Interviewer: The target is a sigma factor-like helix-turn-helix DNA-binding protein from Pseudomonadota.

Target sequence: VAVNEDGEAQRDLKKLLHELPEAQRQAILLTKVEGLSIAEASQRTGASESAVKVRVHRGLKRLAALVKV

Starting antibody Fv: VH: QVHLVQSGSELKKPGASVKVSCKASGYNGGILLIKWVRQAPGQGLEWMGWIITLIGKSAYAQGFTGRFVFSLDTSVDTAFLEISSLKTEDTGIYYCATPPYRYTGGTITPIYGKDVWGRGTLVTVSS VL: QSVLTQPPSASGTPGQSVNISCSGSSSNIGRSDVYWYQQLPGTAPKLLIYRNNQRASGVPDRFSGSKSDTSASLAISGLRSEDEADYYCATYDSSLGGMLFGGGTKLTVL

Folding the sequences together gives this model.
Amino acid sequence: VAVNEDGEAQRDLKKLLHELPEAQRQAILLTKVEGLSIAEASQRTGASESAVKVRVHRGLKRLAALVKV
Amino acid sequence: QVHLVQSGSELKKPGASVKVSCKASGYNGGILLIKWVRQAPGQGLEWMGWIITLIGKSAYAQGFTGRFVFSLDTSVDTAFLEISSLKTEDTGIYYCATPPYRYTGGTITPIYGKDVWGRGTLVTVSS
Amino acid sequence: QSVLTQPPSASGTPGQSVNISCSGSSSNIGRSDVYWYQQLPGTAPKLLIYRNNQRASGVPDRFSGSKSDTSASLAISGLRSEDEADYYCATYDSSLGGMLFGGGTKLTVL
């Protein structure tokens, strides 16, 4: 695929997201990109609402740590 | 539908600092990247760089790696551009822009054709 | 030096067609998608064409884009007075490692 105006940023974001455990990645993408509520993401994944919250929190924390190295 | 609402015009003296805001309003899902563009009076567009909203990682184009800082306040869905040690040549209109993204098939994809721009913030640096 | 070269001005009469060129190199247009932006007087830029030849949402089909080798072109058919604006091409440049705008073309409709 040709490199587009946002290609570098897009590739970086995809690479960082793939460093996360699948459950954390899925929770972040459902809530932050698709815009689902915690309850809706809980329904979609079959995880409890508290599990979804923890996955999002841990996922974002892990992404932040990856950026700082 | 997403809108990017930018802060109002700024009049500053050389040596001061300015912080321009870019607030996402409306549906905020899919705003993963904020781009910043400068336009000096009577001149063309200049790419300044971008910030990834999930994590605050920034990249700056050549010429914008010093006095220019992108930042975020995710509690109010707002991106910022701060310019320190202002010079008269910093006078111009500063735009923020984003393509929305969607999550499908286990990955993210920008929604090309739906690029969103703020109205711009005029920063005037005059002694 | 990495530069996207556009004519500084272009003109046409209502109903005519106009082409706005964007000349680049193998480090930019030759390997990366081209975008076109319209900037009406006093307003923010608006995406017109993405991925060389795709119209952005709400853009009429009288606007079209094309790319060949290291050059790109924006064509406007059925020219209208409301098309009077500045037009910018943009693409990624691998030698700069970043995005690049053309210098812009001021289109006058006479």

Designer: All structures and binding effects here are computed predictions, not measurements.

Interviewer: Numbering each chain sequentially, the first candidate has heavy-chain Gly30→Thr in CDR-H1, plus Pro110→Ile and Tyr112→His in CDR-H3. Gly30 hydrogen-bonds backbone to backbone with target Lys32 and Val33, Pro110 meets target Gln10, and Tyr112 hydrogen-bonds to target Asn4. What happens?

Designer: It ranks lower than the start. No reliable pose emerges, so the contacts cannot explain why.

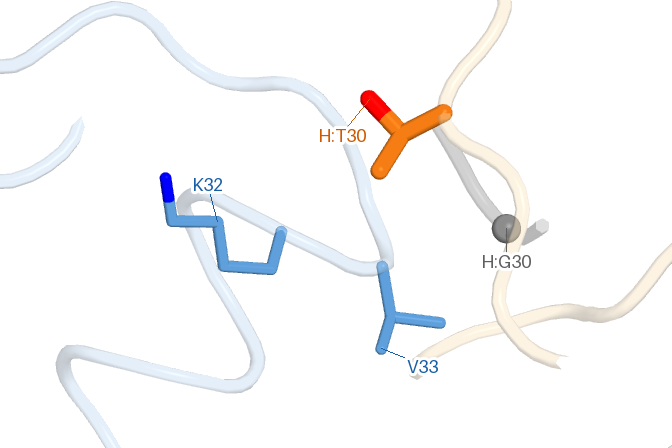
Heavy-chain Gly30→Thr, overlaid on the earlier pose, by target Lys32 and Val33, with old side chains gray, new ones orange and target residues blue. In every panel, a dashed line is a polar contact in that particular model; the text follows the consensus of the predictions, so the two can differ.

Interviewer: What about heavy-chain Gly29→Tyr and Tyr101→Phe? The glycine skims target Lys32, Val33 and Gly35, while the tyrosine rests against target Gln10.

Designer: They are predicted to be tolerated, without gain, and the start stays. Phenylalanine still meets target Gln10, suggesting the hydroxyl is dispensable here. The new tyrosine only grazes target Val33.

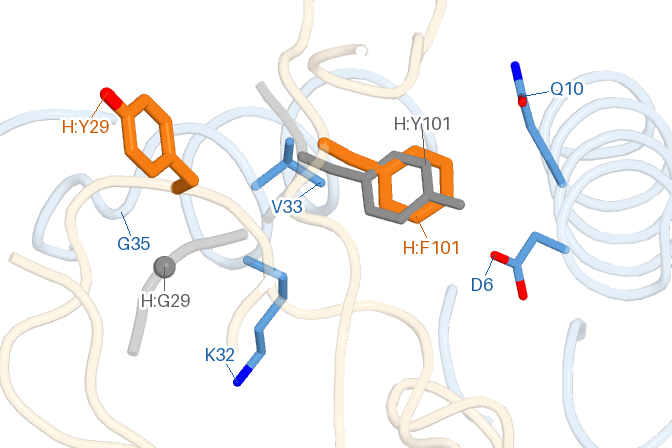
Heavy-chain Tyr101→Phe and Gly29→Tyr near target Gln10, Lys32 and Val33.

Interviewer: Take heavy-chain Ile55→Val and Thr107→Asp. Ile55, in CDR-H2, touches target Leu63 and Val67, and Thr107 brushes target Lys14.

Designer: Computed binding goes up, making this the best design so far. Valine keeps those hydrophobic contacts, and aspartate forms a salt bridge with target Lys14. Charge pairing plausibly helps, though neither mutation is isolated.

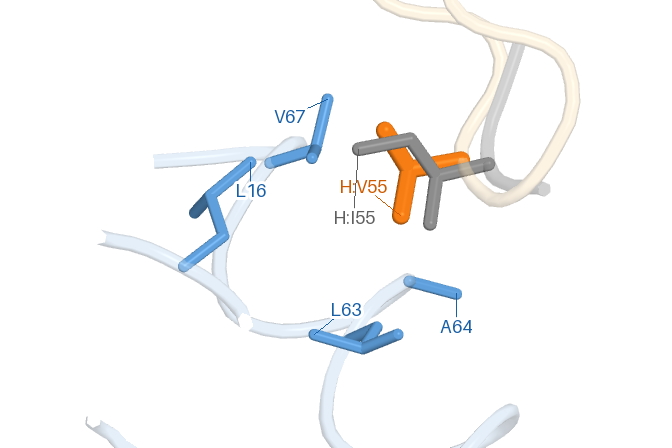
Heavy-chain Ile55→Val beside target Leu63 and Val67.

Interviewer: Suppose heavy-chain Val55→Ile and Tyr101→Trp join light-chain Met99→Arg. The old residues contact target Leu63 and Val67, Gln10, and Glu5, respectively.

Designer: The calculation disfavors that. The pose shifts: isoleucine adds target Ala64, tryptophan moves to target Val33, and arginine finds no lasting partner. Heavy-chain Gly30 loses its bond to target Lys32, so the bulkier residues may be unseating the binder.

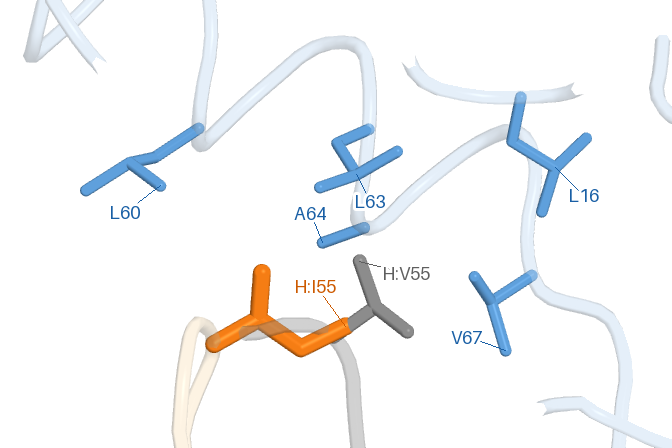
Heavy-chain Val55→Ile near target Leu63, Ala64 and Val67.

Interviewer: And heavy-chain Leu33→Thr with Pro110→Gly, where leucine lies against target Ala9 and proline against target Gln10?

Designer: That candidate is inferior by the score. Threonine still reaches target Ala9, but glycine scarcely meets target Asp6 and Gln10. Losing proline's surface and rigidity could be costly, as could threonine's polarity.

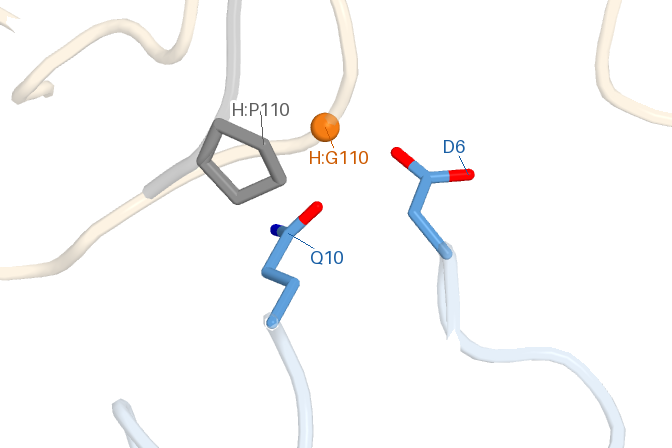
Heavy-chain Pro110→Gly near target Asp6 and Gln10, with the old binder overlaid on the new pose.

Interviewer: Heavy-chain Pro99→Thr and Gly106→Glu change CDR-H3 residues with no consistent target contact. How do they fare?

Designer: The pair ranks higher and is carried forward. Threonine just grazes target Asp6, glutamate has no stable partner, and heavy-chain Tyr27 lets go of target Glu34 and Gly35. The contacts don't explain the gain.

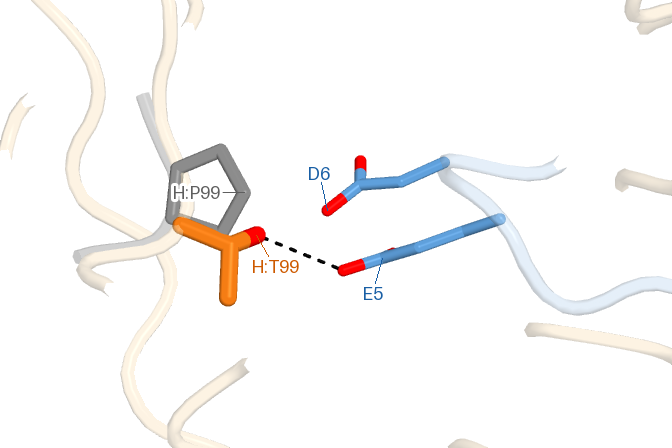
Heavy-chain Pro99→Thr near target Glu5 and Asp6.

Interviewer: Consider light-chain Asp33→Val and Tyr35→Phe, in CDR-L1. Aspartate skims target Ala2 through Asn4, and tyrosine touches target Glu5 and hydrogen-bonds to its backbone.

Designer: Computed binding is about level, so neither is kept. Valine remains peripheral, while phenylalanine lies against target Asn4 and Glu5. The lost hydrogen bond seems expendable.

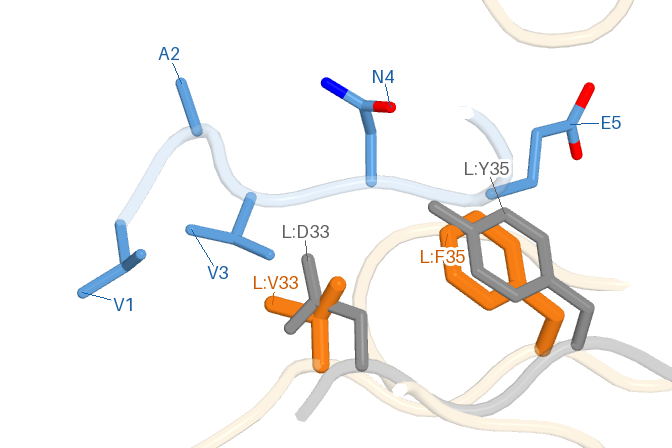
Light-chain Asp33→Val and Tyr35→Phe along target Ala2 through Glu5.

Interviewer: What of heavy-chain Leu54→Pro and Ile108→Ser? Leucine contacts target Ile28 and Lys32, and isoleucine sits against target Leu13, Lys14 and Val33.

Designer: Together they are predicted to be severely damaging. There is no trustworthy pose to interpret, though serine removes hydrophobic surface and proline could distort CDR-H2.

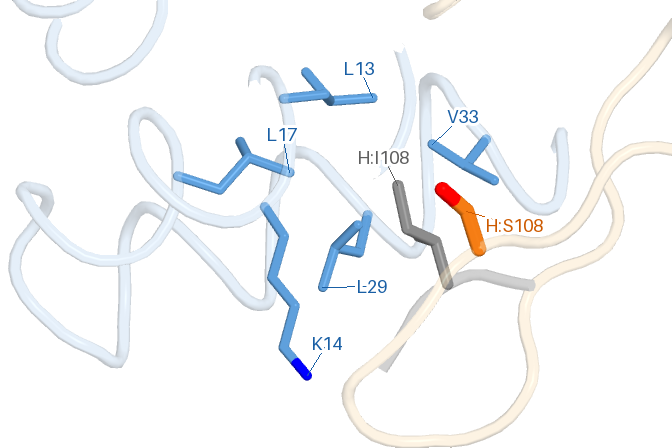
Heavy-chain Ile108→Ser near target Leu13, Lys14 and Val33.

Interviewer: Now heavy-chain Ile52→Phe and light-chain Tyr92→Asn. Isoleucine touches target Leu13, while tyrosine contacts target Val3 and hydrogen-bonds to target Glu8.

Designer: The ranking hardly moves, and the best design so far stands. Phenylalanine spreads across target Ala9, Asp12, Leu13 and Leu16, whereas asparagine meets target Glu5 instead. A gain and a loss may cancel.

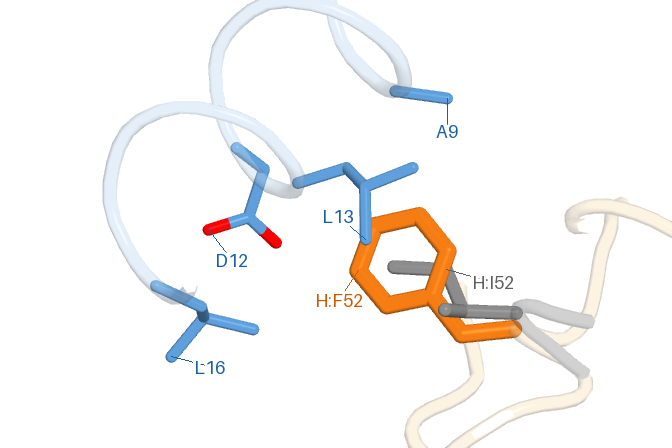
Heavy-chain Ile52→Phe by target Ala9, Asp12, Leu13 and Leu16.

Interviewer: How about heavy-chain Tyr101→Pro with light-chain Tyr35→His, replacing the rings against target Gln10 and Glu5, respectively?

Designer: Computed binding goes down sharply. Proline only brushes target Val33, and histidine hardly reaches target Glu5. Heavy-chain Asp107 and Ile108 also stop packing against target Lys14, hinting that proline reshapes CDR-H3.

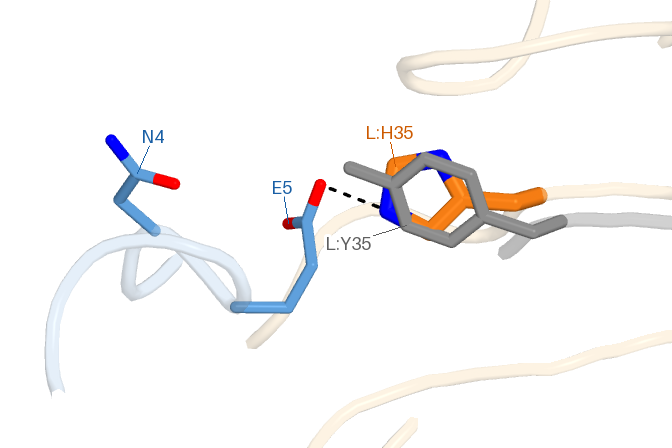
Light-chain Tyr35→His near target Asn4 and Glu5.

Interviewer: Another candidate carries heavy-chain Gly29→Ile, Leu32→Ile and Tyr112→Phe. Gly29 is marginal, Leu32 spans target Leu13 and Val33, and Tyr112 hydrogen-bonds to target Asn4.

Designer: It ranks lower. Heavy-chain Ile29 makes no regular contact, Ile32 keeps target Leu13 but loses Val33, and phenylalanine touches target Asn4 without the hydrogen bond. Either loss could matter.

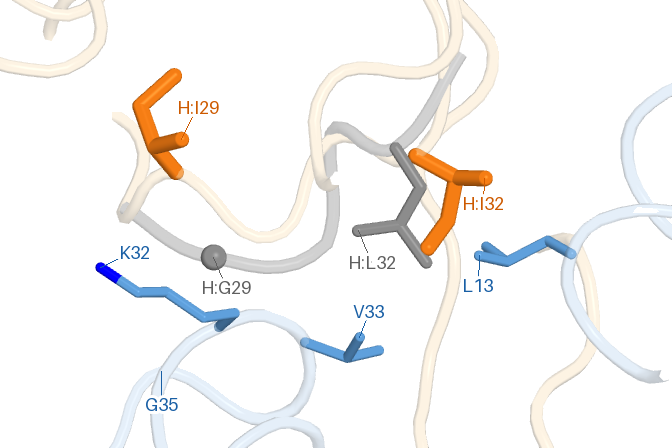
Heavy-chain Leu32→Ile and Gly29→Ile near target Leu13, Lys32 and Val33.

Interviewer: What follows from heavy-chain Lys35→Trp and light-chain Asp33→Asn? Lysine forms a salt bridge with target Asp6, and aspartate skims target Ala2 through Asn4.

Designer: They are predicted to be tolerated, but aren't adopted. Neither new residue holds a target contact. Heavy-chain Tyr101 gains a hydrogen bond to target Gln10 and contact with Leu13, perhaps offsetting the missing bridge.

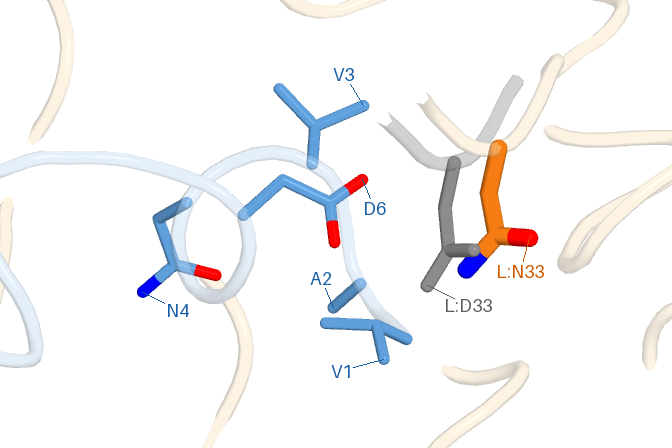
Light-chain Asp33→Asn near target Ala2, Val3 and Asn4.

Interviewer: And heavy-chain Gly29→Asp with Ile108→Leu? Glycine grazes target Lys32, Val33 and Gly35, and isoleucine lies against target Leu13, Lys14 and Val33.

Designer: The calculation strongly disfavors them. Leucine contacts target Leu29 and Val33 and has a backbone hydrogen bond with Lys14, but leaves Leu13. The pose shifts, and heavy-chain Gly30 loses its backbone bonds. Altered side-chain shape may be responsible, or aspartate's approach to the like-charged target Glu34.

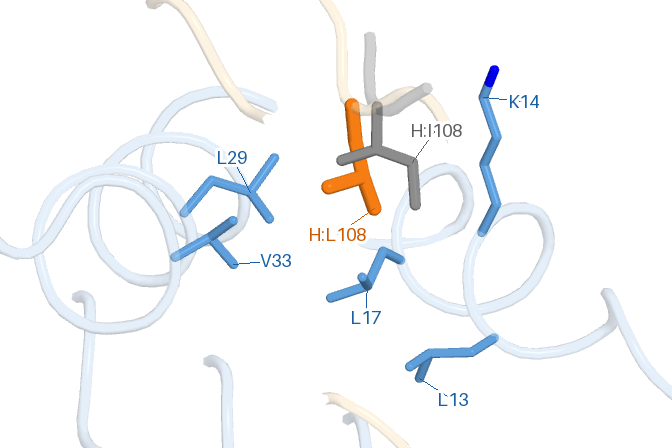
Heavy-chain Ile108→Leu among target Leu13, Lys14, Leu29 and Val33.

Interviewer: Take heavy-chain Leu33→Val and Asp115→Glu with light-chain Tyr35→Val. Leucine contacts target Asp6 and Ala9, aspartate sits near the similarly negative target Glu5, and tyrosine bonds to that glutamate's backbone.

Designer: This is superior by the score and becomes the best design so far. Heavy-chain Val33 keeps target Ala9, Glu115 stays clear, and light-chain Val35 just brushes target Glu5. Heavy-chain Trp50 gains target Glu8 and Asp12, and Tyr101 gains target Leu13. Less repulsion and closer packing may both contribute.

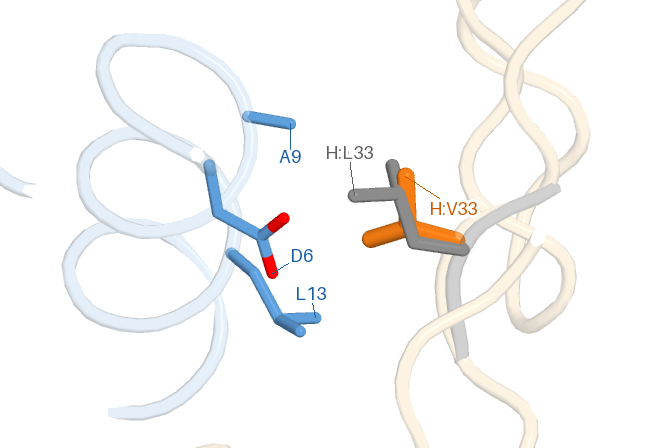
Heavy-chain Leu33→Val near target Asp6, Ala9 and Leu13.

Interviewer: What about heavy-chain Gly30→Val and light-chain Ser32→Tyr? Glycine pairs with the backbone of target Lys32 and Val33, while serine skims target Ala2 and Val3.

Designer: They rank far lower. Tyrosine settles against target Ala2 and Val3. Valine touches target Lys32 and keeps that backbone bond, but loses the one to target Val33. Heavy-chain Tyr101 also loses target Asp6 and Leu13. A branched side chain may obstruct the close backbone approach.

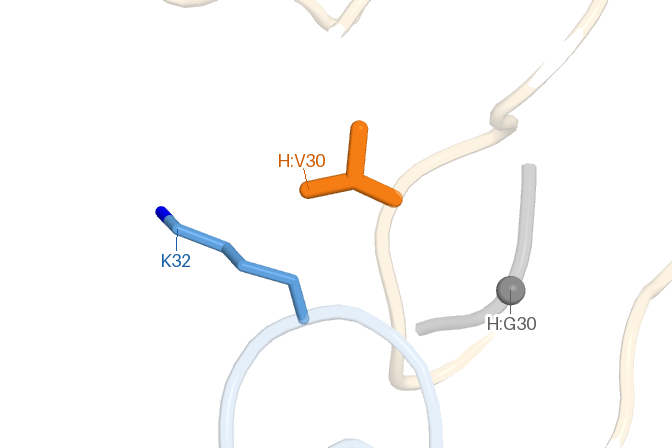
Heavy-chain Gly30→Val beside target Lys32, with the old binder overlaid on the new pose.

Interviewer: Which design is best overall?

Designer: The one combining heavy-chain Leu33→Val, Ile55→Val, Pro99→Thr, Gly106→Glu, Thr107→Asp and Asp115→Glu with light-chain Tyr35→Val. It ranks far higher than the start, with a confidently predicted interface.

Its sequence: VH: QVHLVQSGSELKKPGASVKVSCKASGYNGGILVIKWVRQAPGQGLEWMGWIITLVGKSAYAQGFTGRFVFSLDTSVDTAFLEISSLKTEDTGIYYCATTPYRYTGEDITPIYGKEVWGRGTLVTVSS VL: QSVLTQPPSASGTPGQSVNISCSGSSSNIGRSDVVWYQQLPGTAPKLLIYRNNQRASGVPDRFSGSKSDTSASLAISGLRSEDEADYYCATYDSSLGGMLFGGGTKLTVL

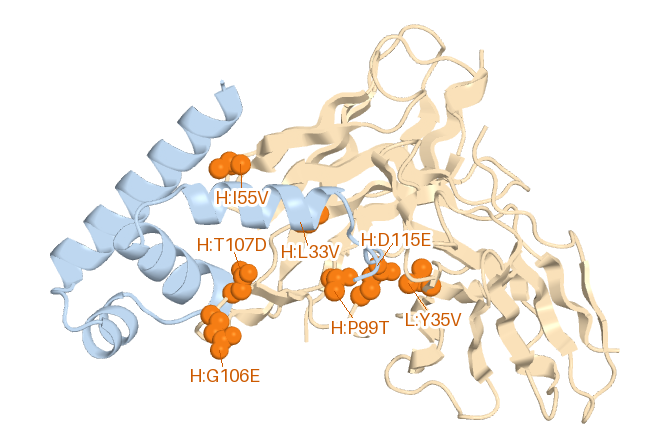
The final complex, target pale blue and binder pale orange, with side chains differing from the start as orange spheres.

Interviewer: So what does this target want?

Designer: The predictions favor hydrophobic coverage of target Leu13 and Val33, through heavy-chain Leu32 and Ile108, with Ile52 and Tyr103 alongside. Heavy-chain Leu54 and Val55 extend that coverage to target Ile28, Leu63 and Val67. They also favor heavy-chain Gly30 for backbone pairing, tyrosine or phenylalanine at 101, Pro110 against target Gln10, and Tyr112 bonding to target Asn4.

Opposite charges appear suitable, such as heavy-chain Lys57 by target Asp12 and heavy-chain Asp107 by target Lys14, although the salt bridge from heavy-chain Lys35 seems replaceable. Light-chain position 33 looks permissive.

The predictions caution against branched side chains at heavy-chain 30, replacing Ile108, proline at heavy-chain 54 or 101, and acids close to target Glu5 or Glu34. Because the mutations come in groups, each individual preference remains an inference.